The target is a coiled coil domain-containing protein from Pseudomonadota, and the sequence may cover just one of its domains. The binder is a nanobody, numbered sequentially along its chain rather than by antibody convention. All structures and binding outcomes here come from a prediction model, not from measurement.

Target: MSRREEIIARLKEQLDHLNQQIDVLEAKAQQASGEAKQQYAARIAQLKEMARPANEKLGELVAAGEDRWQKIEAETEKVYKAFVHSYNYFKSQLK

Starting design: DVQLQASGGGSVQAGGSLRLSCVASQNLRINALLGWYRQVPGSQRERVALIYLSATSYAGSVEGRFTISRDNAKNSIYLQMNNLKPEDSAVYYCRADEGGDYWGQGTQVTVSS

Structure prediction before any mutation:
């Protein structure tokens, strides 16, 4: 597995975890009403905004191919770290 | 589990076209990492094309001739193959990565000179 493929897999894994959390919240929102439903919807929106930079960077990695990805590797690492930090903070607020 | 069913392979003469299809047994996430790979007997499976959201990439040997696409409503991934060459002959596999790594059973493409 190339270095680029390793980075893609690592970022994708974190996004998959976040998407699983969205699925949980969507199921809860579907069963809820009133203010509870609105609160779940706000949490879902928060997760989607958190995922946006990571999704954009993953698309850049896919589009760049093997020739260009090295020029964006450091920026990718920054996006990855910020994403993981924000998502961990989000998870700490659910309890 | 997701099951992927690949189809659309066959025999064509050089310069011809084929369209491969891959249907998933259940809805794929919009952010699934999808691709097509190919393998000749005795060689490692090689990446042909990837798609993630709207971003695509291709192996250099097929760029300009092949196009990957997806249809979310049909849970399907496609590979349009134009200007086929004998060296494109292989078994083609679709792949989906969305929390698990899923592969189609393969579809044979044979290009004769």
């Amino acid at each position: 597995m190339s270095r680029r493929e390793e980075i893609i897999a690592r970022l994708k894994e974190q996004l998959d975890h976040l998407n699983q959390q969205i699925d949980v919240l969507e199921a809860k929102a579907q069963q809820a009403s009133g203010e509870a439903k609105q609160q779940y919807a706000a949490r879902i929106a928060q997760l989607k905004e958190m995922a946006r930079p990571a999704n954009e960077k993953l698309g850049e990695l896919v589009a760049a191919g093997e020739d260009r990805w090295q020029k964006i590797e450091a920026e990718t690492e920054k996006v990855y770290k910020a994403f993981v930090h924000s998502y961990n903070y989000f998870k700490s607020q659910l309890k | 589990d997701v099951q992927l069913q690949a189809s659309g392979g066959g025999s064509v003469q050089a310069g011809g076209s084929l369209r491969l299809s891959c249907v998933a047994s259940q809805n794929l996430r919009i952010n699934a990492l999808l691709g097509w790979y190919r393998q000749v007997p005795g060689s490692q499976r090689e990446r042909v094309a990837l798609i993630y959201l709207s971003a695509t990439s291709y192996a250099g040997s097929v760029e300009g001739r092949f196009t990957i696409s997806r249809d979310n409503a049909k849970n399907s991934i496609y590979l349009q193959m134009n200007n086929l060459k004998p060296e494109d002959s292989a078994v083609y596999y679709c792949r989906a990565d969305e929390g698990g790594d899923y592969w189609g059973q393969g579809t044979q493409v044979t290009v004769s000179s």

The nanobody lies across a helical surface. In CDR2, Tyr52 rests against target Lys12, Leu58 and Val62 and hydrogen-bonds to target Asn55. Binder Leu53 and Ala55 add contacts nearby, and binder Ser57 hydrogen-bonds to the backbone of target Val62. In CDR1, Arg29 and Asn31 meet target Asn19, with Arg29 also pairing with target Asp23. In CDR3, the backbones of Asp97 and Gly99 hydrogen-bond to target Lys12 and Asp16, respectively. Framework Arg47 forms salt bridges with target Glu5 and Glu66.

Each round edits the incumbent, the best design so far.

## Round 1

Leu50Phe+Tyr52Phe is predicted to destabilize the complex severely, and the incumbent stays. In CDR2, Phe52 lacks the hydroxyl that can bond to target Asn55, while Phe50 adds bulk where leucine only grazes target Arg4 and Val62. The variant cannot be placed reliably, and either edit could be responsible.

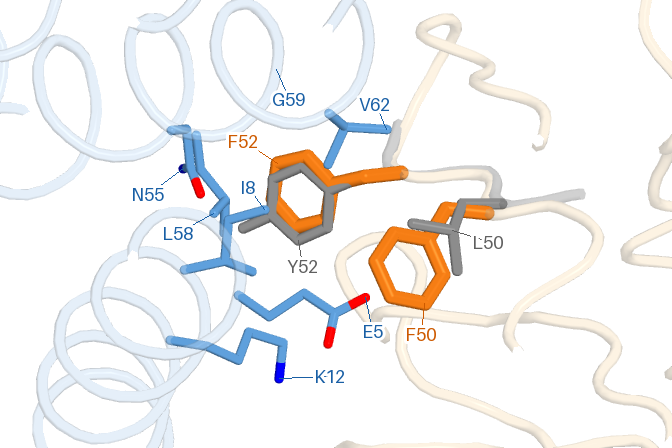
Leu50Phe+Tyr52Phe near target Lys12, Asn55, Leu58 and Val62, with old side chains gray, new ones orange and target residues blue. Throughout, dashed lines are the polar contacts of just the one model drawn; the text follows the consensus of the predictions, so the two can differ.

## Round 2

Asn31Tyr+Leu53Met scores about level with the incumbent and is not kept. Tyr31 trades a hydrogen bond to target Asn19 for packing against it, and its backbone bonds to target Lys12. Met53 makes less contact with target Asn55 than leucine does, and binder Arg29 slips off Asn19. Gains and losses may cancel.

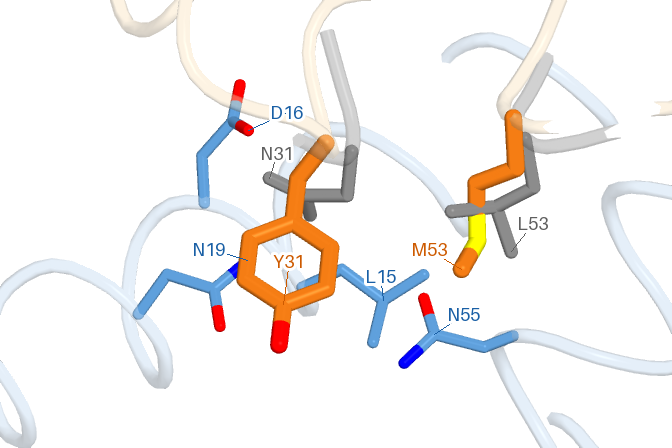
Asn31Tyr+Leu53Met beside target Asp16, Asn19 and Asn55.

## Round 3

Ser57Gly is far superior by the score and becomes the incumbent. This CDR2 edit gives up serine's hydrogen bond to the target Val62 backbone, leaving only light contact with Val62 and Ala63. Binder Leu50 now settles against Val62, while Tyr52 leaves it and CDR1 loses its contacts with target Asn19. Removing the side chain may let the nanobody seat more comfortably, which would matter more than the lost bonds.

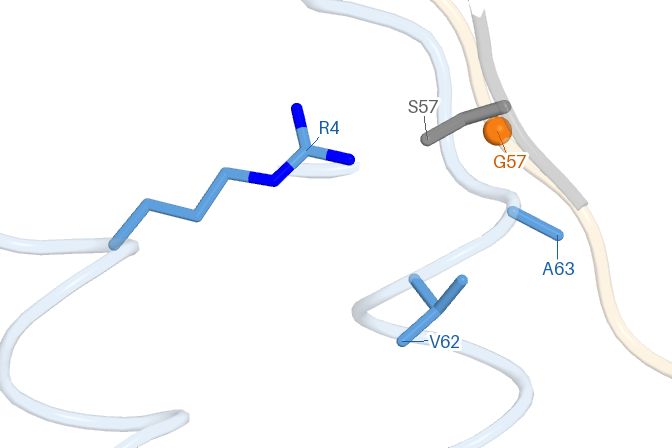
Ser57Gly beside target Arg4, Val62 and Ala63.

## Round 4

Thr56Asn+Gly57Phe is expected to hurt badly and is dropped. Both original residues skim target Val62 and Ala63, and the variant has no dependable placement. A phenyl ring may not fit where glycine sits so near the helix, though Asn56 could contribute too.

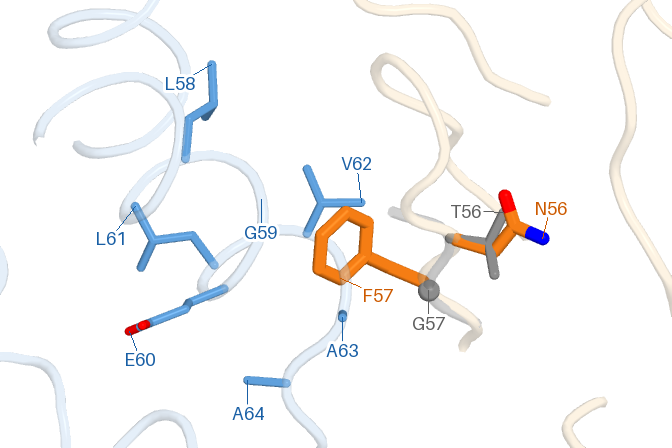
Thr56Asn+Gly57Phe laid onto the incumbent's pose, near target Gly59, Val62 and Ala63.

## Round 5

With Gly57Pro+Gly99Tyr, the design is far inferior by the score and is discarded. Proline restricts the backbone next to target Val62, and tyrosine adds a large ring where the CDR3 backbone bonds to target Asp16. The binding geometry becomes uncertain, and the effects of losing the two glycines cannot be separated.

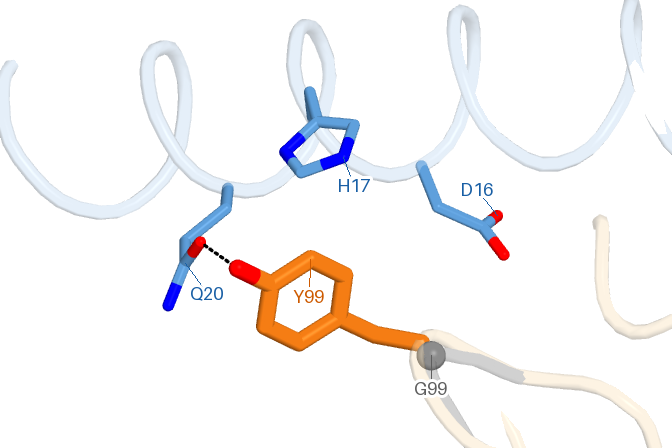
Gly99Tyr near target Asp16, His17 and Gln20.

## Round 6

Asn31Asp+Leu50Lys is predicted to destabilize the complex greatly, so the incumbent holds. Asn31, whose backbone now bonds to target Lys12, gains a negative charge, and Leu50 gains a positive one against target Val62. No trustworthy arrangement emerges. Burying lysine on a nonpolar patch is a plausible cost, but it is not tested alone.

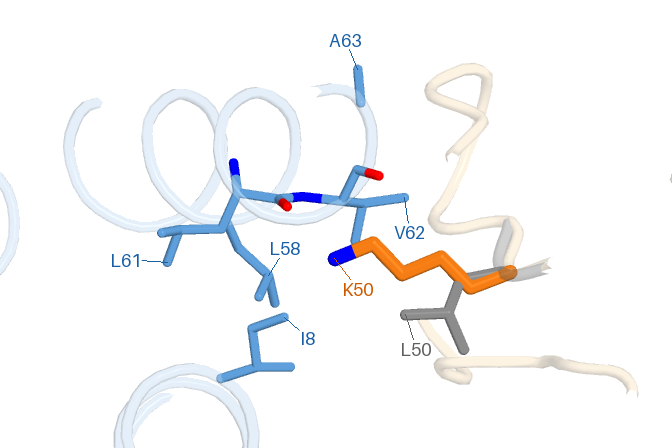
Leu50Lys laid onto the incumbent's pose, near target Ile8, Leu58 and Val62.

## Round 7

Ile51Val+Tyr52Arg is expected to hurt substantially and is set aside. Ile51 only brushes target Val62, whereas Tyr52 lies against target Lys12 and Leu58 and bonds to Asn55. Arginine would replace that ring with a positive charge beside the lysine. This seems the likelier problem, although the model cannot settle on a pose.

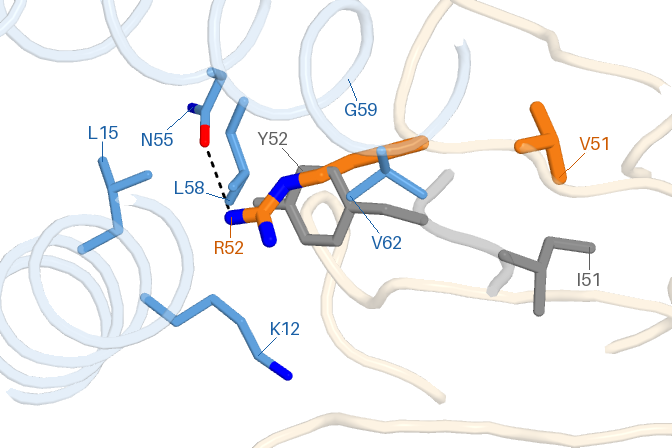
Ile51Val+Tyr52Arg near target Lys12, Asn55, Leu58 and Val62.

## Round 8

By the score, Ala32Tyr+Thr56Trp is far inferior, and the incumbent remains. Before and after, binder position 32 makes only glancing contact with target Lys12, as position 56 does with target Val62 and Ala63. The large rings add no real packing, and the contacts do not explain the drop.

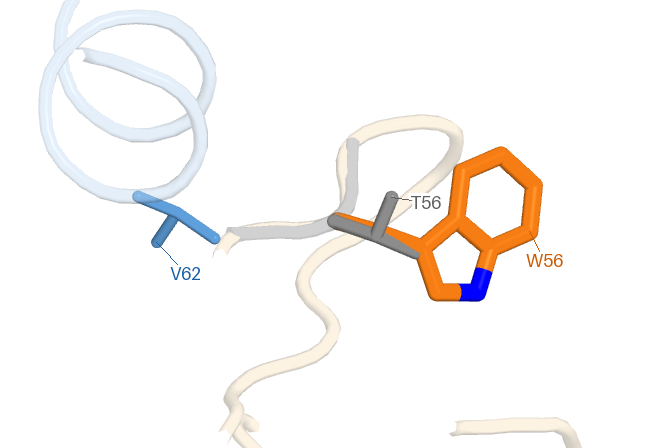
Thr56Trp beside target Val62.

## Round 9

Leu53Ile+Gly99Asn leaves predicted stability essentially unchanged and is not adopted. Ile53 loses leucine's contact with target Asn55. Asn99 keeps the backbone bond to target Asp16, lies against Asp16 and Gln20, and adds a hydrogen bond to Gln20. There is room for a side chain here, but the pair brings no net benefit.

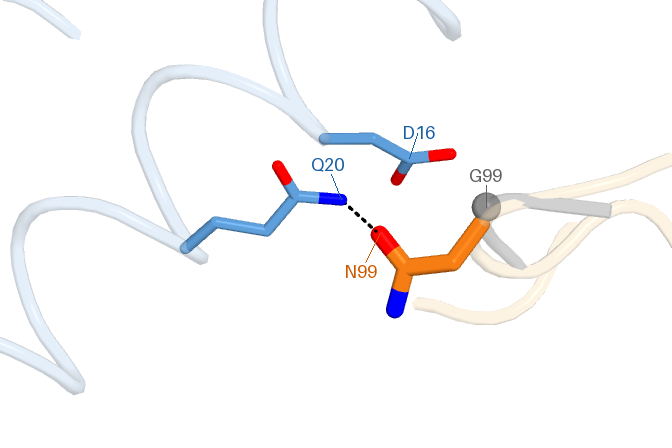
Gly99Asn beside target Asp16 and Gln20.

## Round 10

Gly57Ile alone is predicted to destabilize the complex sharply and is rejected. With a branched side chain in place of glycine next to target Val62 and Ala63, the nanobody has no reliable position. Together with the serine, phenylalanine and proline variants, this suggests the site has very little room or needs glycine's backbone freedom.

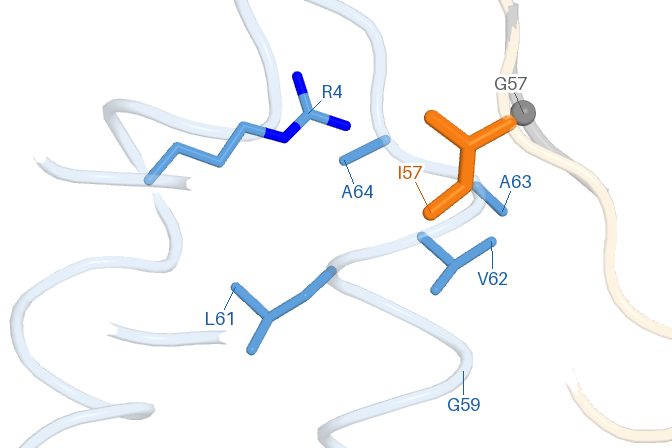
Gly57Ile laid onto the incumbent's pose, near target Arg4, Val62 and Ala63.

## Round 11

Ala32Gly+Tyr52Val is far inferior by the score, leaving the incumbent in place. Gly32 removes a methyl group that just reaches target Lys12. Valine is probably too short to span target Lys12 and Leu58 as Tyr52 does, and its side chain cannot bond to Asn55. The uncertain pose leaves that explanation tentative.

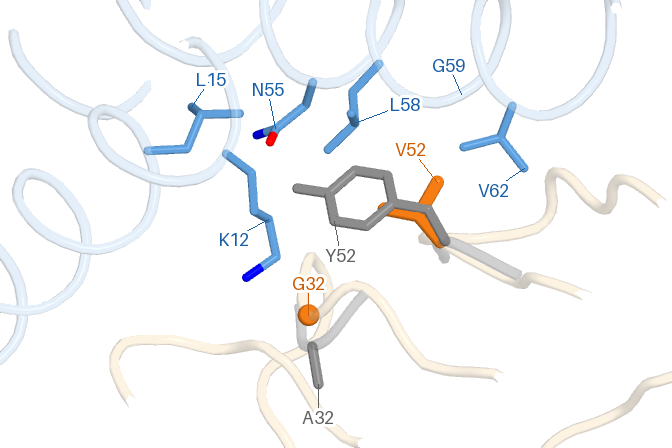
Ala32Gly+Tyr52Val near target Lys12, Asn55 and Leu58.

## Round 12

Arg29Lys+Tyr52Glu is expected to hurt greatly and is not carried forward. Lys29 preserves the charge that pairs with target Asp23. Glu52 could in principle pair with target Lys12, yet no convincing pose results. The site may need a broad ring over target Leu58 more than a complementary charge.

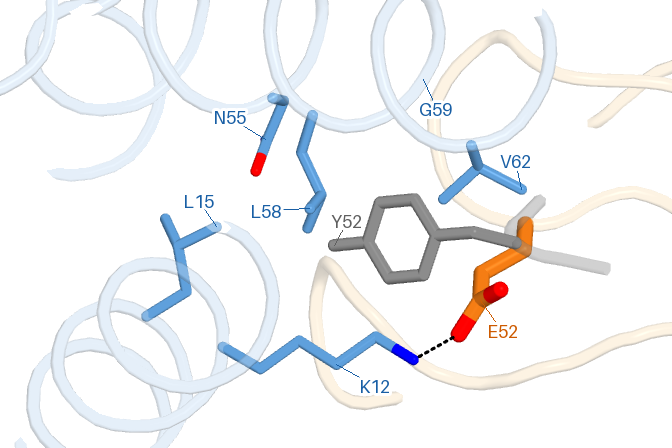
Tyr52Glu near target Lys12, Asn55 and Leu58.

## Round 13

A large destabilization is predicted for Leu33Val+Asp97Glu, which is dropped. Val33 shortens a CDR1 side chain resting on target Lys12. Glu97 lengthens an acidic side chain already near target Asp16, keeping the like charges. Either could be costly, and the variant's placement is too doubtful to tell.

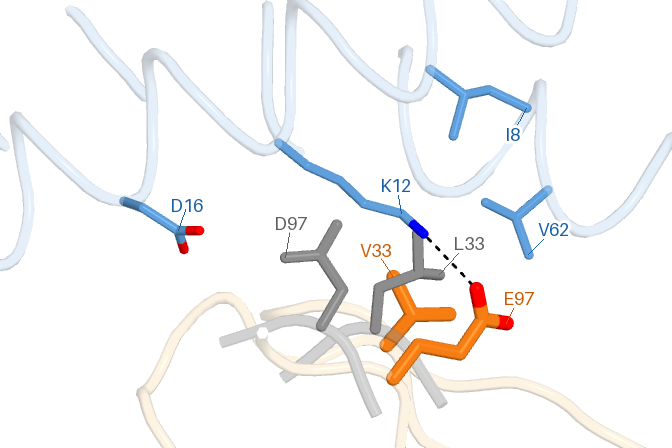
Leu33Val+Asp97Glu near target Ile8, Lys12 and Asp16.

## Round 14

Leu33Asp+Gly99Asn also proves far inferior by the score and is discarded. It yields no dependable pose. Asn99, next to target Asp16, was tolerated in round 9, so suspicion falls on Asp33. Leucine probably suits the hydrocarbon stem of target Lys12 better than a short acid does, despite the opposite charges.

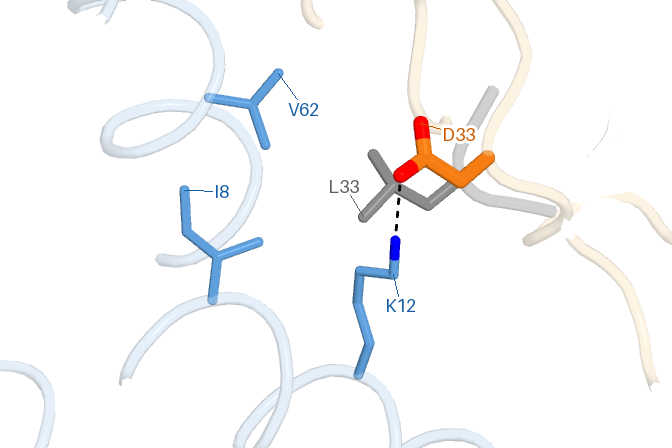
Leu33Asp near target Ile8, Lys12 and Val62.

## Round 15

Thr56Ile+Asp97Ile is predicted to stabilize the complex and becomes the incumbent. Ile56, like threonine, only skims target Val62 and Ala63. Ile97 keeps the backbone bond to target Lys12, removes the negative charge near target Asp16, and nestles against Ala9 and Lys12. Elsewhere, binder Leu33 reaches target Leu58, and framework Tyr37 meets target Met1 and hydrogen-bonds to Glu5. Exchanging repulsion for nonpolar contact plausibly explains the gain, though neither edit is isolated.

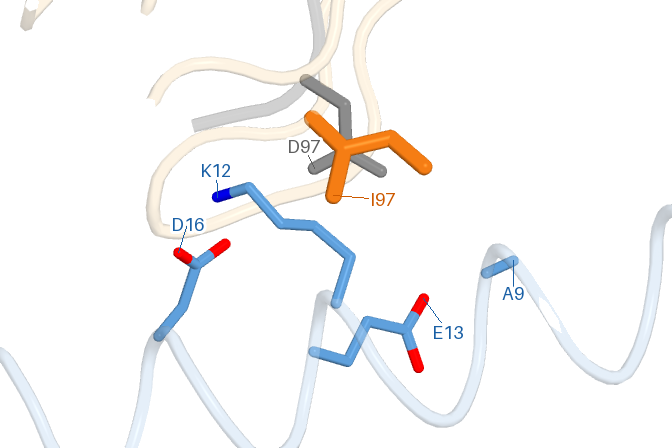
Asp97Ile beside target Ala9, Lys12, Glu13 and Asp16.

## Round 16

Glu98Gln+Gly99Leu is expected neither to help nor to hurt appreciably, and the incumbent stays. Binder position 98 remains at the fringe of target Lys12 and Asp16. Leu99 retains the backbone bond to Asp16 and leans on Asp16 and Gln20. As with asparagine, extra contact at this edge comes with no clear gain.

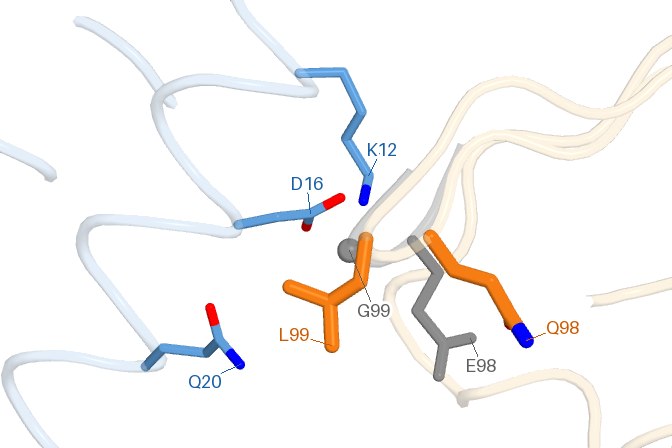
Glu98Gln+Gly99Leu beside target Lys12, Asp16 and Gln20.

## Round 17

Tyr52Trp+Glu98Gln is superior by the score and takes over as incumbent. Tyr52 enters this round touching target Val62 again. Trp52 gives up that contact and the hydrogen bond to target Asn55, but spreads across Lys12, Asn55, Leu58 and Gly59. Gln98 stays peripheral, binder Arg29 loses its salt bridge to target Asp23, and binder Tyr37 lies less closely on target Glu5. Since Gln98 was part of a neutral pair in round 16, the broader ring is the likelier source of improvement.

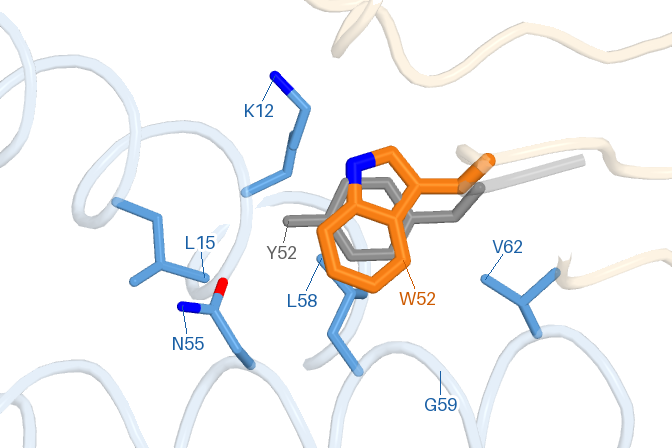
Tyr52Trp beside target Lys12, Asn55, Leu58 and Gly59.

## Round 18

Leu50Arg+Gly99Leu is predicted to destabilize the complex markedly and is not kept. Arg50 looks well connected: it pairs with target Glu5, lies against Ile8 and Val62, and hydrogen-bonds to the backbone of Leu61 and Val62. Binder Arg47 also moves away from target Arg4, but binder Leu33 loses target Leu58. Leu99 makes the same contacts as in round 16, which points toward Arg50. Burying its charge among nonpolar residues may cost more than the new bonds return.

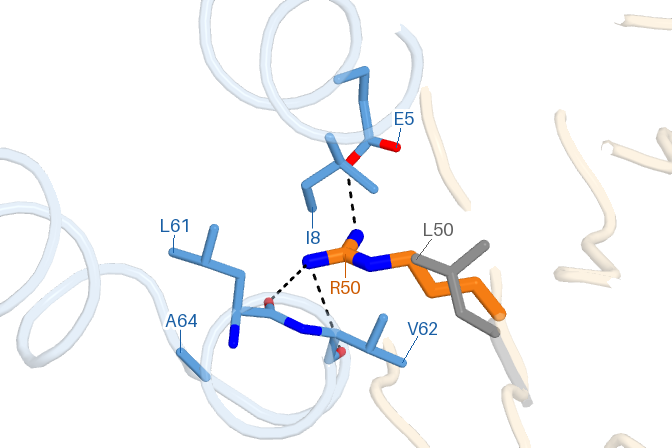
Leu50Arg beside target Glu5, Ile8, Leu61 and Val62.

## What the target wants

The best design comes from round 17 and carries Tyr52Trp, Thr56Ile, Ser57Gly, Asp97Ile and Glu98Gln. It is far superior to the start by the score, and its interface is predicted with confidence.

Final design: DVQLQASGGGSVQAGGSLRLSCVASQNLRINALLGWYRQVPGSQRERVALIWLSAIGYAGSVEGRFTISRDNAKNSIYLQMNNLKPEDSAVYYCRAIQGGDYWGQGTQVTVSS

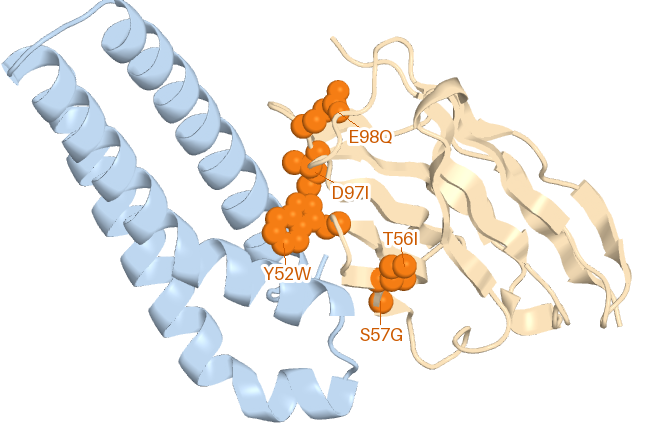
The final complex, with the target pale blue, the binder pale orange and side chains that differ from the start as orange spheres.

The predictions favor nonpolar cover around target Lys12, Leu58 and Val62. Binder position 52 does best with a broad aromatic ring, tryptophan, with Leu33 alongside and Leu50 and Ala55 against Val62. Position 97 appears to prefer a hydrophobic side chain on target Ala9 and Lys12 over an acid near Asp16. The clearest preference, tested by single edits, is glycine at binder position 57.

Around this core, the backbones of binder residues 31 and 97 bond to target Lys12, and that of 99 bonds to target Asp16. Framework Tyr37 and Trp103 cover target Met1, while Tyr37 and Arg47 engage target Glu5. Like charges persist between binder Arg47 and target Arg4, and between binder Asp101 and target Glu13, and edits at those positions are untested.

The predictions argue against a side chain at binder position 57 and, less directly because the edits were paired, against charges at 33, 50 or 52 and shorter residues at 33 or 52. Changes at 53 and 99 bring no evident benefit. On this surface, a close nonpolar fit is favored over collecting extra hydrogen bonds or salt bridges.